The target is a DUF5071 domain-containing protein from Chitinophaga.

Target sequence: MKRYLPKQKLDMEAVEYLQTCNFADIRQDVPALLEWLQDLNWMVGDGIGDYLRPHVNEIKEDILPILLSDDDQWKYGIVICLLYTTTVKLDEAYLPVLQRMAADPVGEEKDWELDEWAEKILRKQV

Starting nanobody, numbered sequentially: QVQLVESGGGLVQAGDSLRLSCAASGLTFSLREMGWFRQAPGREREFVASIIIRYGITYGTDSVKGRFAISRDNAKNTMYLQMNSLKPEDTAVYYCAAATRLRKPNEFDYWGQGTQVTVSS

The two are predicted to dock like this:
């Protein structure tokens, strides 16, 4: 349907097209784009992460539900591709869940090292 | 398909610094992560530090945090481990490793031959 939405994990043409799009034009499809960050071995996720990384505060309402979910691998993709790697100072709405992950990792969060990554992100906000 | 060659090991005194290098050759475009492990005599090989190549971000074990720094020169396909404030307990054979997939816990597909680091008191 939309040219910038990958049809499968190797649809690099869609990811290349995404780079040319204005953010305002694709904003409604950010939840669909974020699904591609569930496994960092999916090559389309690299380019999607690059595109969204400057916009982490603008899309916090789409990111926060993932960080609050049970999908710890998806949290890892979000953290690595977006929250740790962004140069933007994070909106304070992110702090409670990051503080919880750092201090009290649950489920598989520790296996994904999310406690350490959350701590590193928090240190960068000083 | 990927070959890793470590260099830079040697004998140093406690408190000294040393920089290890790992040159990667072959099908290096497929690599997602590189890292350093070490093995002291009679002990199991242990993780030291890694770098996620795409993002240039690093992770290191608690015992070396603040003292060791991992980095990579993408143009040379070379990874480095800067080791500062060395202690006798850092004495080990240091191995370079590389992986084509990001996995937790970390699994590495390719290994170098190792380079000896000896820290005397």

Every structure and binding effect described here is computed, not measured.

## Design 1: T28V/R32M/N106G

In the starting nanobody, the initial reference, R32 in CDR1 forms a salt bridge with target D46, N106 in CDR3 grazes target E113, and T28 has no steady contact. Computed binding goes down, and the variant cannot be placed confidently. Losing the salt bridge is a plausible cause, though the substitutions are not separated.

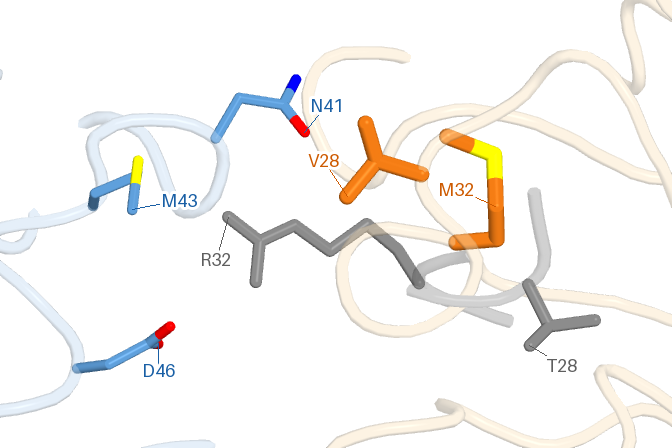
R32M and T28V with target N41, M43 and D46, showing old side chains in gray, new ones in orange and target residues in blue. These views use one predicted model apiece and draw its polar contacts as dashes; a bond that most other predictions lack is treated as absent in the text.

## Design 2: I53V

I53 in CDR2 makes no lasting contact with the target. Predicted binding is essentially unchanged. Valine makes none either, so the missing methyl group probably matters little.

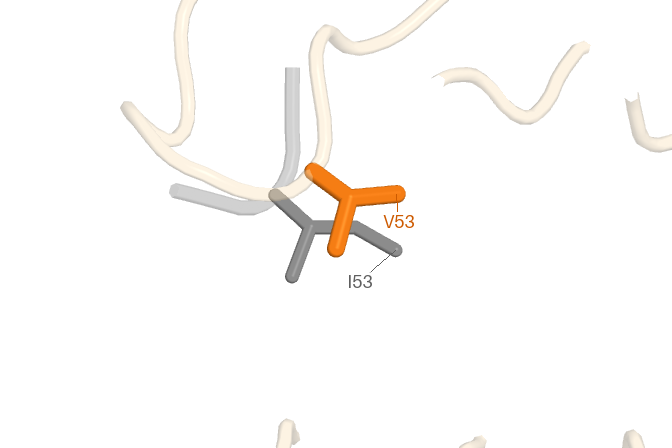
I53V, with no target residue close enough to draw.

## Design 3: T58N

T58 in CDR2 hydrogen-bonds to target K120 through its backbone. The variant is predicted to bind better and becomes the reference. Asparagine keeps that bond, and binder I52 now rests against target I80. The benefit may be indirect, through a shift in the loop.

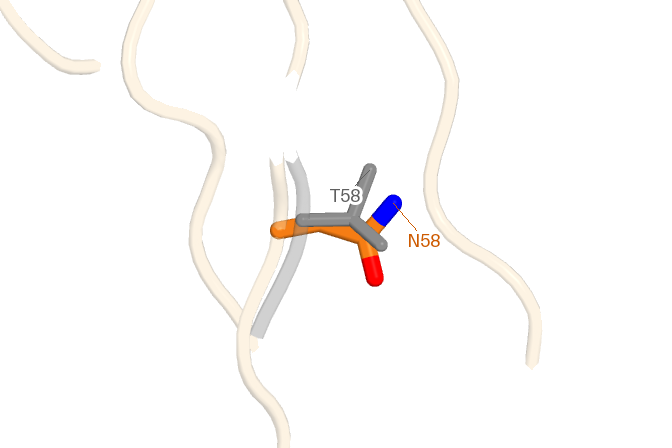
T58N, with no target residue near enough to show.

## Design 4: R54I

R54 in CDR2 lies against target D46 and forms salt bridges with D46 and D50. Predicted affinity decreases. Isoleucine still touches D46, but it offers these carboxylates neither charge nor a hydrogen bond, which likely explains the loss.

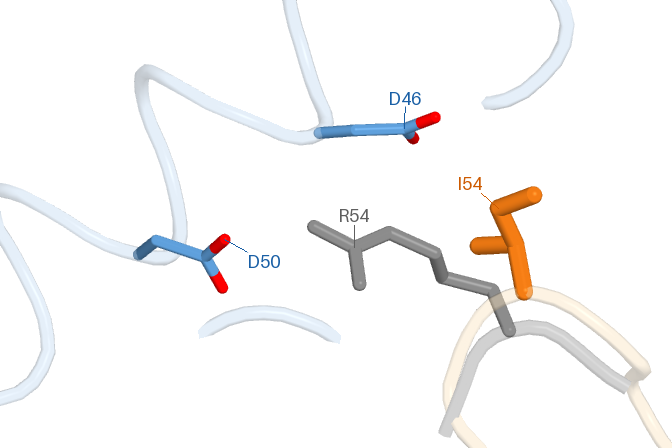
R54I with target D46 and D50.

## Design 5: L102T

L102 in CDR3 packs against target L40 and makes a backbone hydrogen bond to N41. Predicted binding is much weaker, with no reliable pose. Threonine is shorter and more polar, and probably cannot replace the leucine-to-leucine contact.

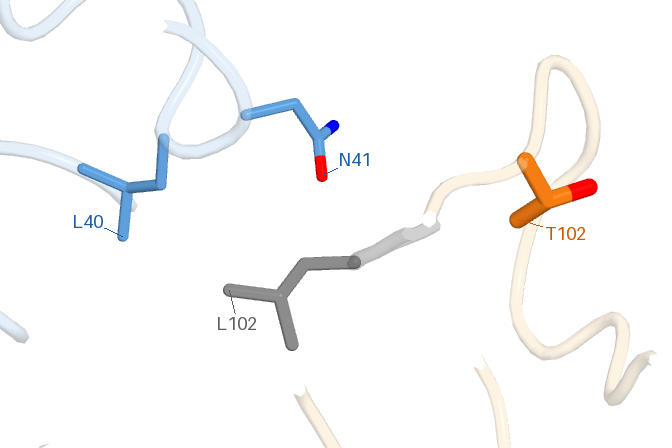
L102T overlaid on the earlier design's pose, with target L40 and N41.

## Design 6: Y59I/L102H/K104R

Besides L102, this changes Y59 in CDR2, which lies against target E113, E116 and W117, and K104 in CDR3, which touches target Y76 and W112 and pairs with E113. Computed binding goes down sharply, and the pose is uncertain. Arginine keeps the charge, but both other substitutions disturb packing; individual effects are unknown.

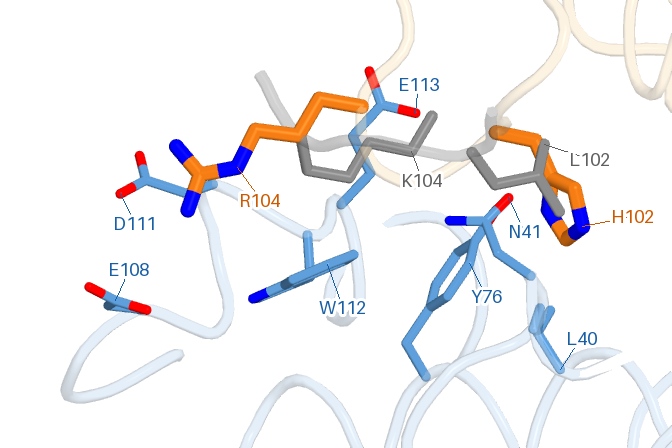
K104R and L102H with target L40, N41, Y76, W112 and E113.

## Design 7: R32N/Y55D/Y59G

Binder R32 bonds to target D46 and the L40 backbone, while Y59 covers target E113, E116 and W117. Y55 in CDR2 hydrogen-bonds to target D46 and packs against I80, C81 and T85. The combination is computed to be highly unfavorable, and no dependable complex emerges. Removing the aromatic rings and making the binder more negative near D46 could both contribute.

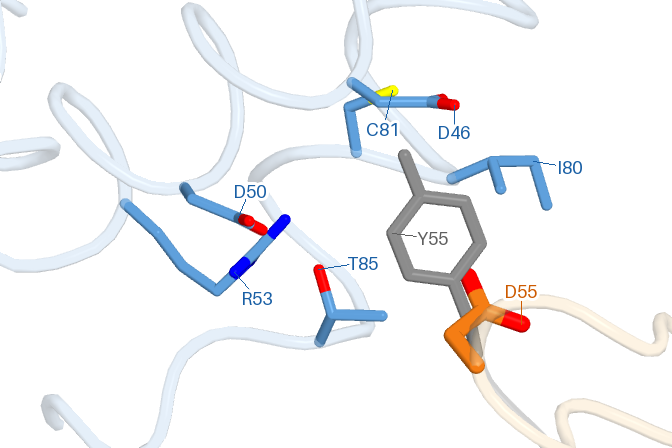
Y55D superimposed on the earlier pose, with target D46, D50, I80, C81 and T85.

## Design 8: Y55S/I57R/L102N

I57 in CDR2 sits against target I80, Y84, T85 and W117, adjoining the patch under binder Y55, while L102 meets target L40. This design is predicted to bind far worse and has no trustworthy pose. Each substitution puts a polar group where a larger or more hydrophobic surface packed, so any could be responsible.

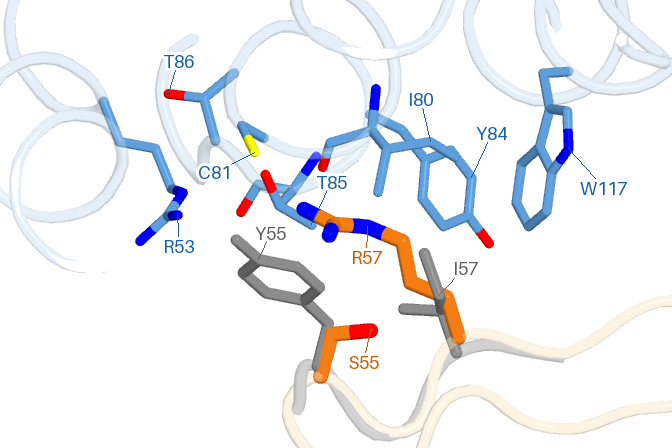
I57R and Y55S laid onto the earlier pose, with target I80, C81, Y84, T85 and W117.

## Design 9: L102M

This changes only the leucine beside target L40 and N41. Predicted binding is weaker. Methionine keeps both contacts and reaches target Y76, and binder I52, K104 and P105 gain contacts. However, binder Y55 loses its hydrogen bond to target D46, and binder R101 leaves N41. Leucine's branched shape may seat the interface better than a flexible chain does.

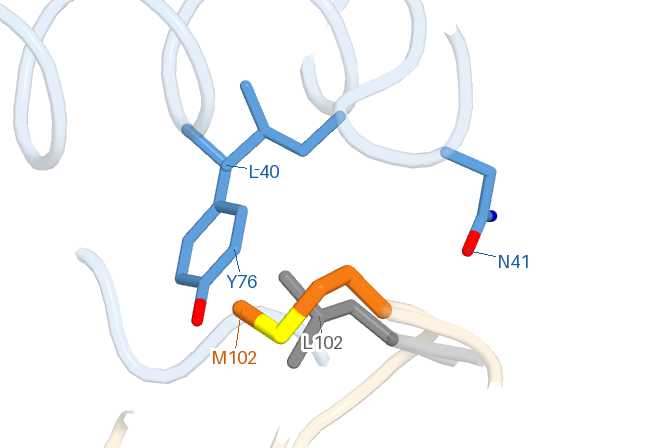
L102M with target L40, N41 and Y76.

## Design 10: R32N/R54K/Y55W

Binder R32, R54 and Y55 all bond to target D46, and R54 also pairs with D50. Predicted affinity decreases steeply, leaving the binding mode unresolved. The substitutions probably dismantle the network around D46, even though lysine stays positive and tryptophan stays aromatic.

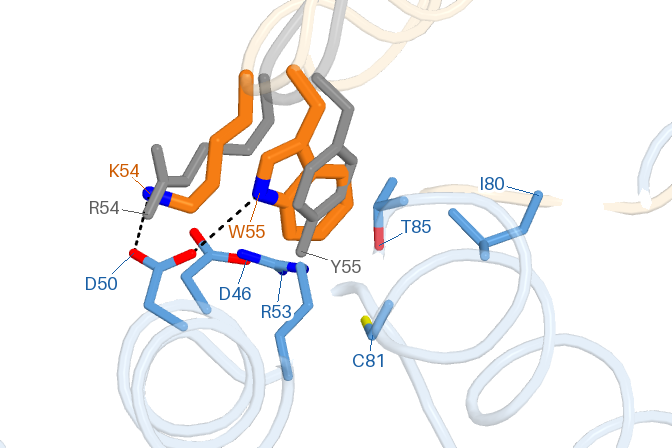
Y55W and R54K with target D46, D50, I80, C81 and T85.

## Design 11: Y55H

Binder Y55 links target D46 to the I80, C81 and T85 patch. Replacing it is computed to be very unfavorable, and the model finds no convincing placement. Histidine's smaller, more polar ring probably cannot both fill the patch and reach D46.

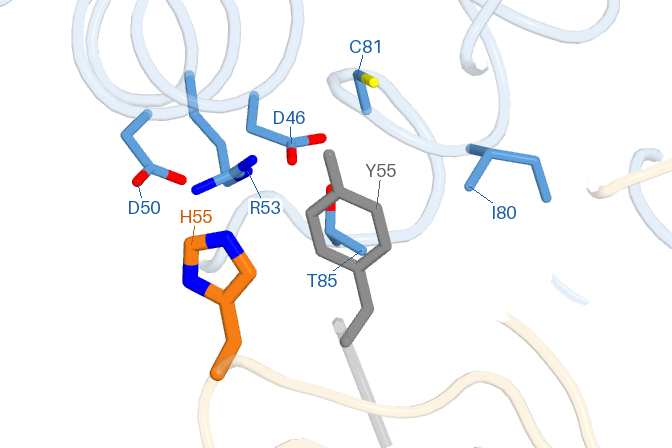
Y55H overlaid on the earlier pose, with target D46, I80, C81 and T85.

## Design 12: L102R

The substitution again falls on the binder's contact with target L40 and N41. Computed binding goes far down, with no settled pose. A long, charged side chain appears to suit L40 poorly, consistent with the preference for leucine over threonine and methionine.

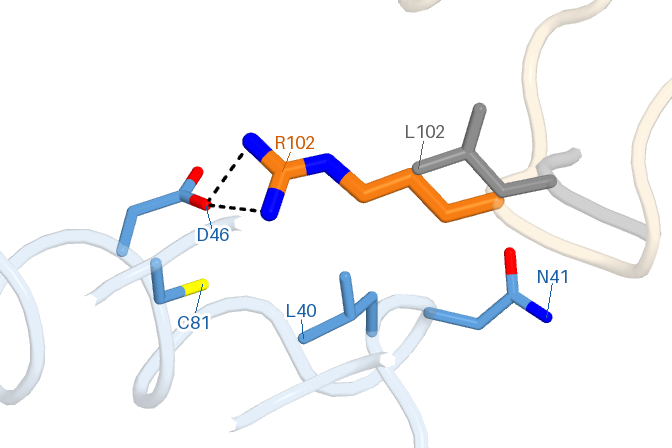
L102R with target L40, N41, D46 and C81.

## Design 13: P105R

P105 in CDR3 has no steady contact with the target. Predicted binding is much stronger, and this design becomes the reference. Arginine lies against target D111 and forms a salt bridge with it. The two backbones also hydrogen-bond, plausibly using the amide hydrogen that proline lacks. Elsewhere, binder I52, L102 and N106 gain contacts with target W117, Y76 and E113, respectively.

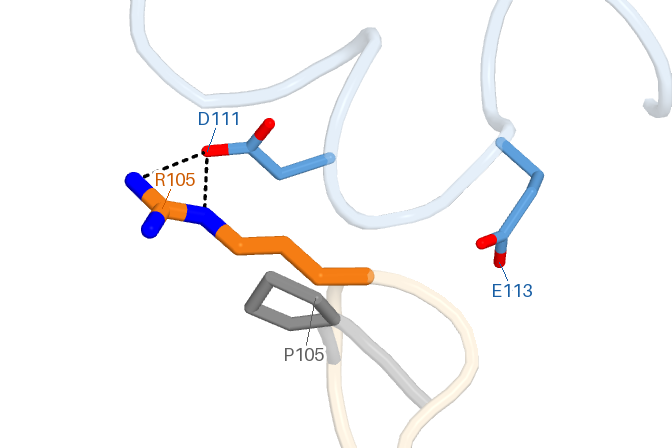
P105R with target D111 and E113.

## Design 14: R54Y/G56N/N106H

In the reference, binder R54 touches target D46 and pairs with D50, N106 hydrogen-bonds to target E113, and G56 in CDR2 has no regular partner. Computed binding stays about level, so the reference stands. Tyrosine lies against D46 and D50 and hydrogen-bonds to D50, perhaps compensating for the salt bridge. Histidine keeps the bond to E113 and packs there, while N56 makes no steady contact. Binder D62 comes near the like-charged target E116.

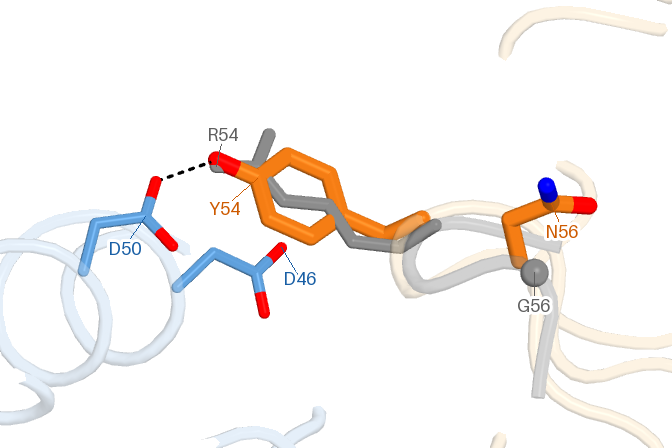
R54Y and G56N with target D46 and D50.

## Design 15: R54Y/G56N/E107K

The same CDR2 substitutions now accompany one at E107 in CDR3, which has no lasting target contact. Predicted affinity increases, making this the reference. Y54 and N56 behave as before, and K107 forms a salt bridge with target E113. Binder Y55 gains packing against D46, while Y59 and L102 release target E113 and Y76, respectively. Reversing the charge beside an acidic loop is the likely benefit, although this design also differs from design 14 in retaining N106.

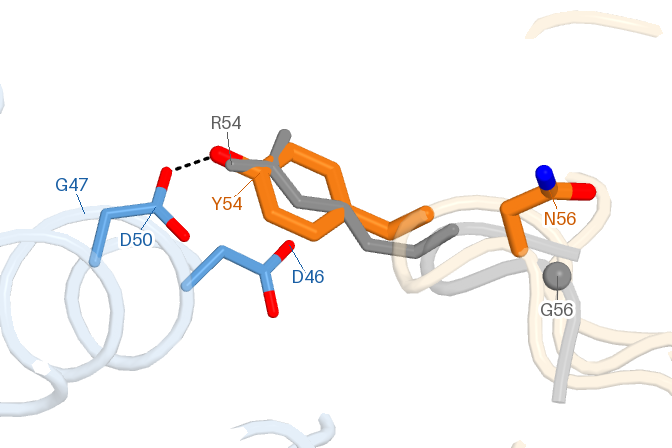
R54Y and G56N with target D46, G47 and D50.

## Design 16: Y54F/Y55F/I57V

Binder Y54 and Y55 hydrogen-bond to target D50 and D46, respectively, and I57 covers target I80, Y84, T85 and W117. The variant is predicted to bind much worse. Without hydroxyls, both bonds disappear: F54 moves to target M43, and F55 gains L40 but loses T85. V57 keeps only Y84 and W117. Lost hydrogen bonds and reduced packing may both matter.

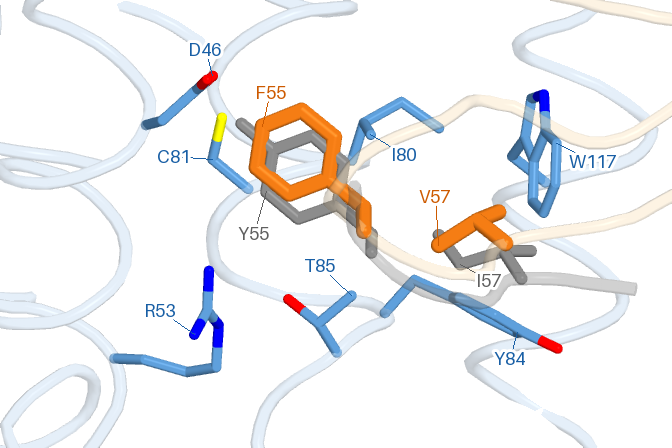
Y55F and I57V with target D46, I80, C81, Y84, T85 and W117.

## Design 17: Y54L

Binder Y54 rests against target D46 and D50 and hydrogen-bonds to D50. With leucine, predicted binding is far weaker. The new side chain only brushes target L40, M43 and D46. Binder R32 and Y55 also lose their bonds to D46, suggesting that a polar link to D50 helps position the neighboring contacts.

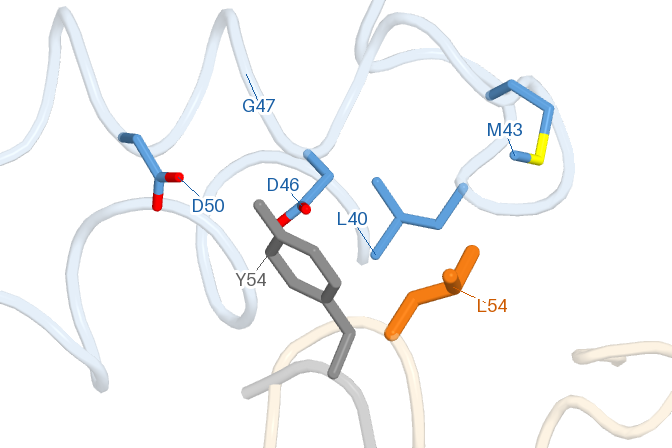
Y54L with target L40, M43, D46 and D50.

## Overall result

Design 15 is the best, carrying R54Y/G56N/T58N/P105R/E107K. It is predicted to bind far better than the starting nanobody, with a confidently modelled interface.

Final sequence: QVQLVESGGGLVQAGDSLRLSCAASGLTFSLREMGWFRQAPGREREFVASIIIYYNINYGTDSVKGRFAISRDNAKNTMYLQMNSLKPEDTAVYYCAAATRLRKRNKFDYWGQGTQVTVSS

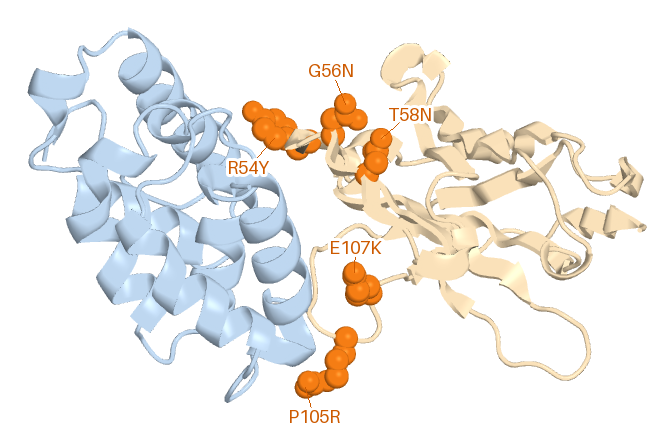
The final complex, with the target in pale blue, the binder in pale orange and side chains that differ from the start as orange spheres.

## What the target wants

At the target's D46 and D50, the predictions favor hydrogen-bond donors: arginine at binder position 32, arginine or tyrosine at 54, and tyrosine at 55, whose ring also covers target I80, C81 and T85. They favor hydrophobic packing from binder I57 and Y59 around target W117, and leucine at 102 against target L40. Support for R32, I57 and Y59 rests on their contacts and on combined substitutions only.

Along the target's acidic loop, the predictions favor positive CDR3 side chains: K104 pairs with target E108, R105 with D111, and K107 with E113. Arginine at 105 gives the largest computed gain. Asparagine at 58 is also favored, for less clear reasons.

The substitutions to avoid, by these predictions, are purely nonpolar side chains at binder position 54, replacements for Y55, and polar or charged residues at 102, where even methionine lowers computed binding.